Minibinder mutations against elongation factor P from Cytophagales

The binder covered a patch of β-strands and adjoining loops on elongation factor P from Cytophagales, where aromatic and aliphatic side chains lay among glutamines and glutamates. It was a helical minibinder of 63 residues that met this surface with its second and third helices.

Target sequence: MATTADLSRGAFLRIEGELGQVLDWEHVTPNKTGALYHVKLRNVRTGKLMQMRFRSGESIDLERVELKDMQFIYKEGNALACMDAETFEQIFIDEKLIGDPIRFLKEGMIIEISFDSNDTAIFAEIPNFVELLITYTEPGIKGDTATNSMKAATLETGAEVRVPLFVENDQKIRVDTRDGSYIERVK

Starting binder sequence: QSEAARAFEELLREAGGDEKLRRFALAFMELQLEKLESGEISPEEFERMIRKFAEVFRRRLRQ

Predicted structure:
Amino acid sequence: MATTADLSRGAFLRIEGELGQVLDWEHVTPNKTGALYHVKLRNVRTGKLMQMRFRSGESIDLERVELKDMQFIYKEGNALACMDAETFEQIFIDEKLIGDPIRFLKEGMIIEISFDSNDTAIFAEIPNFVELLITYTEPGIKGDTATNSMKAATLETGAEVRVPLFVENDQKIRVDTRDGSYIERVK
Amino acid sequence: QSEAARAFEELLREAGGDEKLRRFALAFMELQLEKLESGEISPEEFERMIRKFAEVFRRRLRQ
């Protein structure tokens, strides 16, 4: 039985059927009421922030989460076909588990999938940095207007990003999938 | 031309009209071919991966 002593950042709590990831917590000792834990959580399903209070020593429902790296093989509709490279176990996950970064997902990339204690996929992440081919960008434009040194580029996945003016079609670039920013050209 | 290629062809034959398995298998093969052509994997790694994939899925089909 887990208690507040078992709290850690990044752990998962089950609260009335919902799963929340612990972002932070604070142990406070008010005057006579005893020690409390103020826990900040992010709801896994909705992404919304919430706060909970627990008495020190109170039972909490820690969810055991298993992480697996799986290879993305193909997409059909909103389902992603993934496979464990060692066991060849295959699963299909909903693209919503990845969210906006999915626009940078390419076949063959490794996805880190989080599974709850019922072996249900609850969260998935693509790599923070990926290397993708530019399929279209405007030819090199003189870049020195006072306000703009970047131009739009379309990646092989269909995503649009901003790149420096020296970047050309058919070049591969490294992109930060968390915010879509250009990092560097790849040789 | 190899044992891996033969095993993969046998998998597709045994899968028959199972379109999901066939699509999965063909997509997997295309991905491995791209890795081989780019040099990301060696011919030995390619052969091993294809053979293992085919053997695992053929075994599951027999269940």

All structures and outcomes described here were predicted by a model, and none was measured in an experiment. Each design was made from and compared with the parent, the best design up to that point. All mutations were in the binder, and residues numbered above 63 belong to the target.

1. Lys20Met and Arg23Lys were made together in helix 2. Lys20 had grazed target Tyr74, while Arg23 had rested on Tyr74, hydrogen-bonded to the Lys75 backbone and formed a salt bridge with Glu76. The design was a better predicted binder and became the parent. Met20 lay against target Phe92, and Lys23 kept the Tyr74 and Glu76 contacts without the hydrogen bond. Elsewhere, binder Phe28 left Phe88, and Lys52 lost a hydrogen bond to the Glu86 backbone. The new nonpolar contact may have helped, but neither mutation was tested alone.

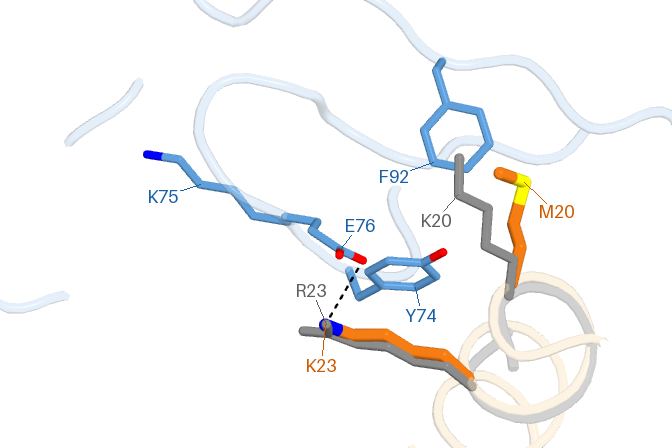
Lys20Met and Arg23Lys with target Tyr74, Lys75, Glu76 and Phe92, showing old side chains in gray, new ones in orange and target residues in blue. Each close-up shows one of several predicted models, with close polar atoms joined by dashes; the text counts only contacts that most of the models share.

2. Met20Ile put a branched side chain where methionine had met target Phe92. Predicted binding was about the same, and the parent was retained. Ile20 also reached Phe92, suggesting that this contact did not need a particular shape.

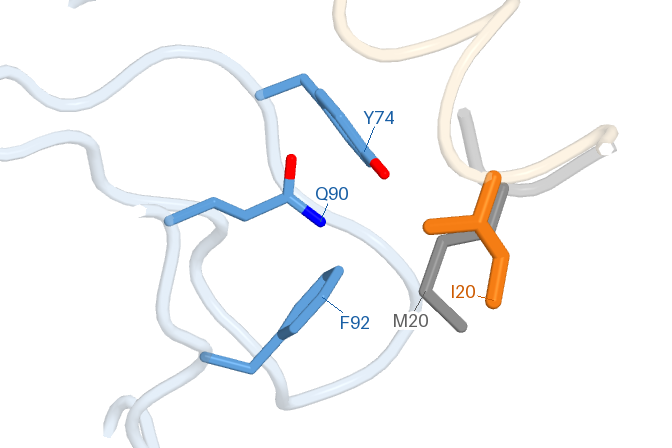
Met20Ile with target Tyr74, Gln90 and Phe92.

3. Phe24Leu replaced a helix 2 ring that had touched target Ile73, Tyr74, Ala81, Met83 and Gln90. The result was a far poorer predicted binder, and Phe24 stayed. The design could not be placed reliably on the target. In this parent, the remaining contacts may have been unable to compensate for a smaller side chain.

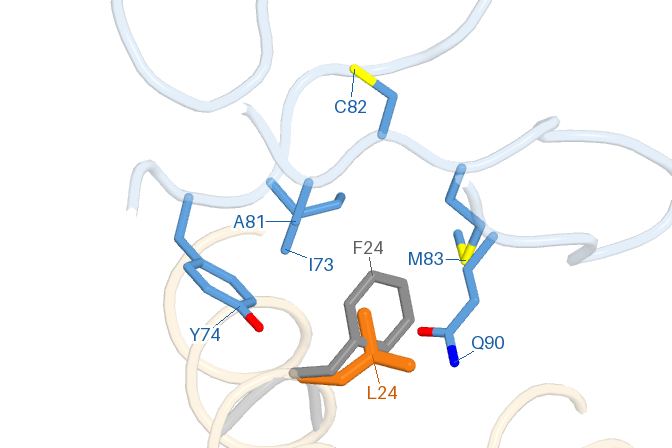
Phe24Leu, overlaid on the parent's pose, with target Ile73, Tyr74, Ala81, Cys82, Met83 and Gln90.

4. Lysine replaced the helix 2 leucine that had lain against target Ile73, Glu107 and Gly108 (Leu31Lys). This was a much poorer predicted binder and was dropped. No dependable binding mode emerged. Partly burying a charge probably cost more than nearby Glu107 could repay.

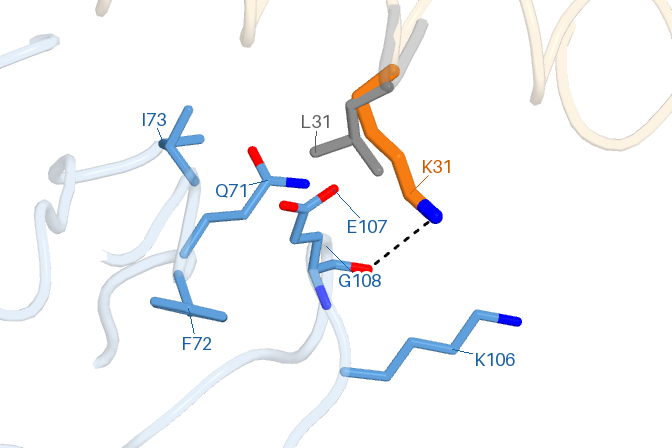
Leu31Lys with target Gln71, Ile73, Glu107 and Gly108.

5. Glu37Ala trimmed a helix 2 residue that had made no consistent contact with the target. The design was neither a better nor a poorer predicted binder, so the parent stood. Ala37 also stayed clear of the target, which likely explained the tolerance.

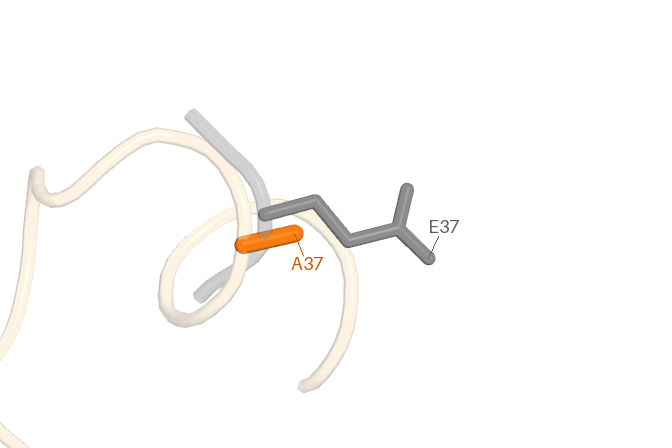
Glu37Ala, with no target residue near enough to draw.

6. Lys52Met and Phe53Ile changed neighbors in helix 3. Both original residues had leaned on target Phe88, and Phe53 on Met83 as well. Together they gave a far poorer predicted binder, and neither was kept. The binder's position on the target became uncertain. Swapping a ring for isoleucine, which is β-branched, may have loosened the packing around Phe88, though either mutation could have been responsible.

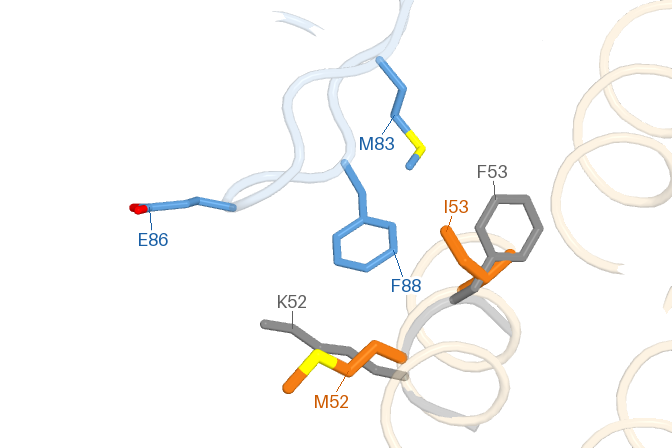
Lys52Met and Phe53Ile, overlaid on the parent's pose, with target Met83, Glu86 and Phe88.

7. Phe28Leu altered a helix 2 residue that had touched target Met83. A poorer predicted binder resulted, and Phe28 was retained. Leu28 still met Met83, and binder Phe24 gained a contact with Cys82. However, binder Phe57 came away from Phe88, and Arg60 lost its hydrogen bonds to the Thr87 and Phe88 backbone. The larger ring may have helped position helix 3 against the target.

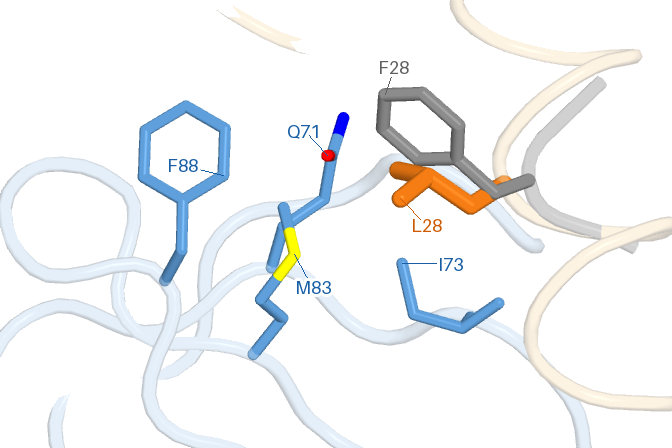
Phe28Leu with target Gln71, Ile73, Met83 and Phe88.

8. Glu34Arg reversed the charge of a helix 2 residue with no lasting target contact. This made a better predicted binder, which was carried forward. Arg34 only brushed target Glu107, so the gain plausibly came from replacing repulsion with attraction near that acidic side chain.

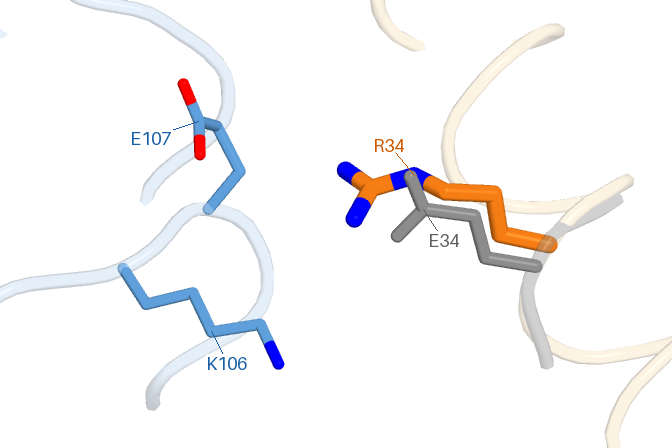
Glu34Arg with target Lys106 and Glu107.

9. Arg34Tyr exchanged the arginine that had brushed target Glu107 for a neutral aromatic residue. The design was a poorer predicted binder, and Arg34 stayed. Tyr34 made only glancing contact with target Lys106, consistent with positive charge being what helped here.

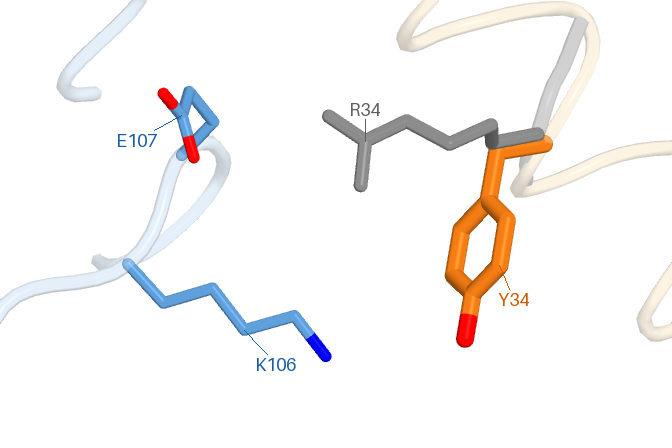
Arg34Tyr with target Lys106 and Glu107.

10. Leu31Phe enlarged a side chain that, in this parent, had sat against target Gln71 and Gly108. It produced a far poorer predicted binder and was discarded. The model found no convincing placement for it. Since lysine had also fared badly, the site seemed to need a compact nonpolar residue, with little room for a ring beside the glycine backbone.

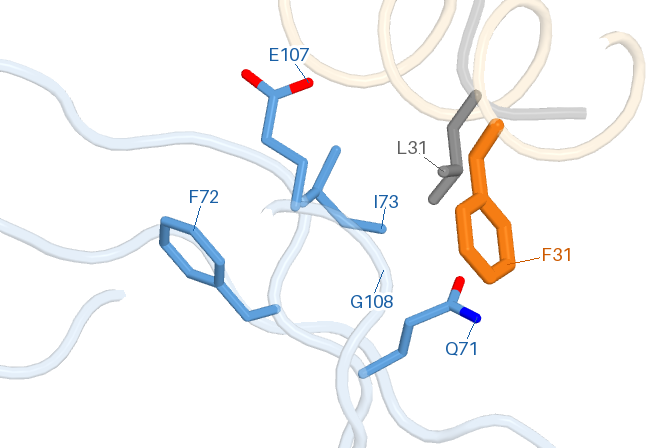
Leu31Phe with target Gln71, Ile73, Glu107 and Gly108.

11. Phe57Lys put a flexible, charged side chain in helix 3, where the ring had contacted target Phe88 and Gln90. The design was a better predicted binder and took over as parent. Lys57 hydrogen-bonded to the Phe88 backbone, and binder Arg60 gained contact with Glu89. An accessible backbone carbonyl in an acidic stretch probably suited an amine more than a ring.

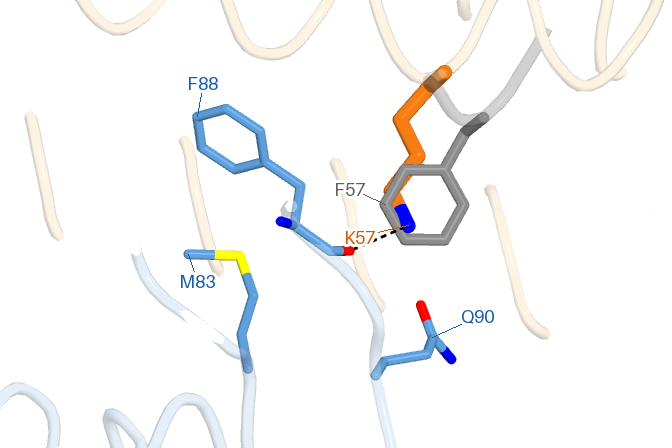
Phe57Lys with target Met83, Phe88 and Gln90.

12. Ala27Glu added an acid to helix 2, where alanine had rested on target Tyr74. As a predicted binder it was roughly level with the parent, which was kept. Glu27 still touched Tyr74, but binder Lys23 lost its salt bridge to Glu76. The new carboxylate, one helical turn away, may have competed for that lysine.

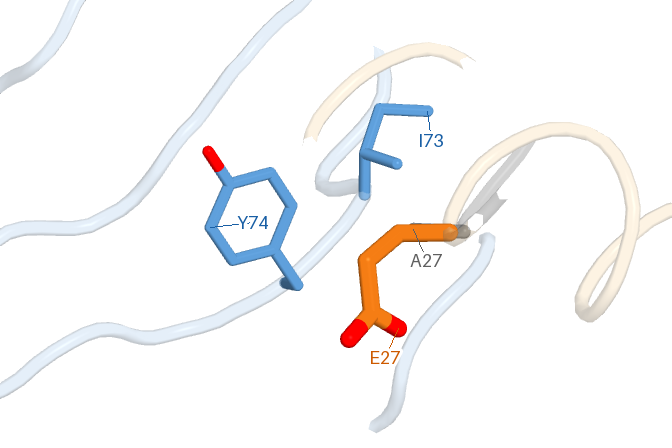
Ala27Glu with target Ile73 and Tyr74.

13. Phe24Tyr and Arg34Pro were combined in helix 2. Phe24 had contacted target Ile73, Tyr74, Ala81, Met83 and Gln90, and Arg34 had by now formed a salt bridge with Glu107. The pair made a much poorer predicted binder and was dropped. Tyr24 hydrogen-bonded to the Phe88 backbone but lost Tyr74 and Ala81, while Pro34 had no persistent target contact. Binder Leu31 shifted from Gln71 to Ile73, and target Phe88 gained binder Phe28 but lost Met49. Proline may have distorted the helix and the hydroxyl may have displaced the ring, but their effects could not be separated.

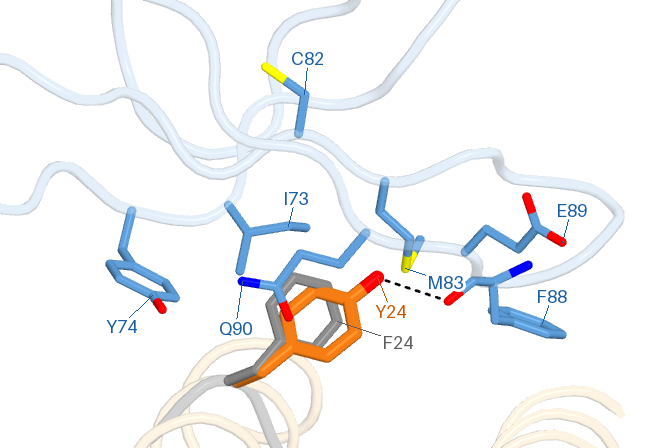
Phe24Tyr with target Ile73, Tyr74, Met83, Phe88 and Gln90.

14. Met20Gln substituted a polar side chain of similar length for the methionine on target Phe92. It gave a comparable predicted binder, so Met20 remained. Gln20 kept the Phe92 contact, although binder Arg60 drew away from Glu89. As with isoleucine, reaching the ring seemed to matter more than the exact chemistry.

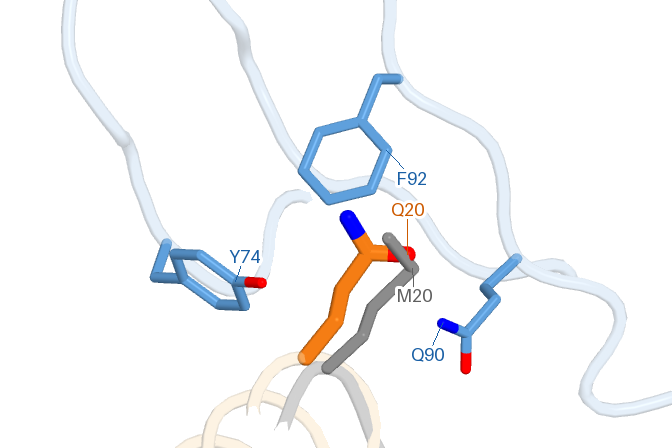
Met20Gln with target Tyr74, Gln90 and Phe92.

15. Phe24Trp enlarged the ring that had lain among target Ile73, Tyr74, Ala81, Met83 and Gln90. The outcome was a far poorer predicted binder, and the parent stood. Trp24 kept those contacts and added Cys82 and Phe92, while binder Phe28 reached Phe88. The contacts did not explain the decline, though the indole may have crowded the site.

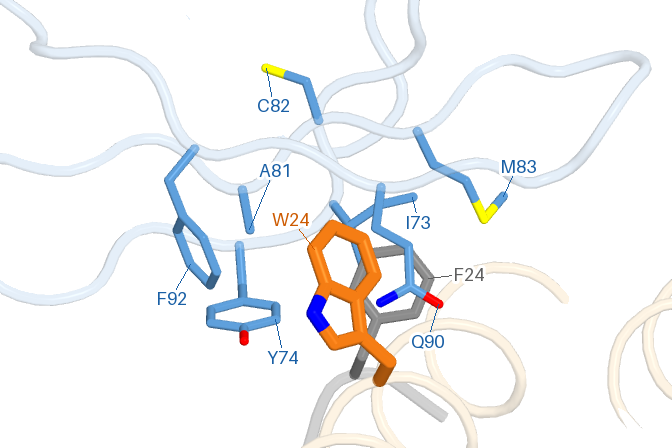
Phe24Trp with target Ile73, Tyr74, Ala81, Cys82, Met83, Gln90 and Phe92.

16. Phe24Leu was made again, in a parent whose Phe24 still touched target Ile73, Tyr74, Ala81, Met83 and Gln90. This time the design was a better predicted binder and was kept. Leu24 held all those contacts except Ala81, which did not itself explain the gain. This parent differed from that of design 3 only by Glu34Arg and Phe57Lys, so their polar contacts may have steadied the binder enough for leucine to fit well.

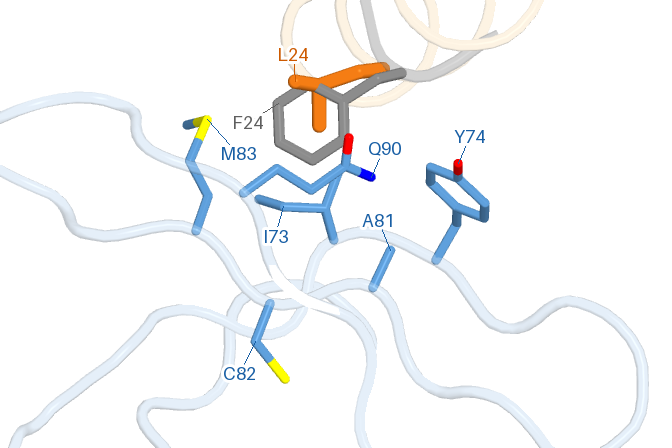
Phe24Leu with target Ile73, Tyr74, Ala81, Cys82, Met83 and Gln90.

Design 16 was the best overall and a far better predicted binder than the starting design, with a confidently modelled interface. It carried Lys20Met, Arg23Lys, Phe24Leu, Glu34Arg and Phe57Lys.

Final binder sequence: QSEAARAFEELLREAGGDEMLRKLALAFMELQLRKLESGEISPEEFERMIRKFAEVKRRRLRQ

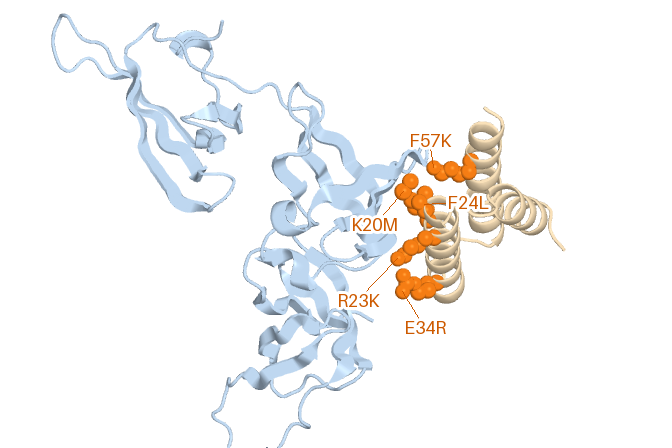
The final complex, with the target in pale blue, the binder in pale orange and side chains that differ from the start as orange spheres.

Against this target, the predictions favored a closely fitted nonpolar center. On binder helix 2, Leu24 covered target Ile73, Tyr74, Met83 and Gln90, Phe28 met Met83, and Leu31 fitted against Gln71 and Gly108. On helix 3, Met49, Lys52, Phe53 and Val56 gathered around target Phe88.

Around that center, they favored positive side chains facing target acids and backbone: Lys23 at Glu76, Lys57 at the Phe88 backbone, Arg60 at Glu89, and Arg34 near Glu107, although that last pair was not among the final contacts. Binder position 20 accepted methionine, isoleucine or glutamine against Phe92, and positions 27 and 37 took alanine or glutamate.

The predictions disfavored tryptophan at binder position 24, leucine at 28, lysine or phenylalanine at 31 and tyrosine at 34, as well as the pairs Phe24Tyr with Arg34Pro and Lys52Met with Phe53Ile. They preferred leucine to phenylalanine at 24 only in the parent that already had Arg34 and Lys57.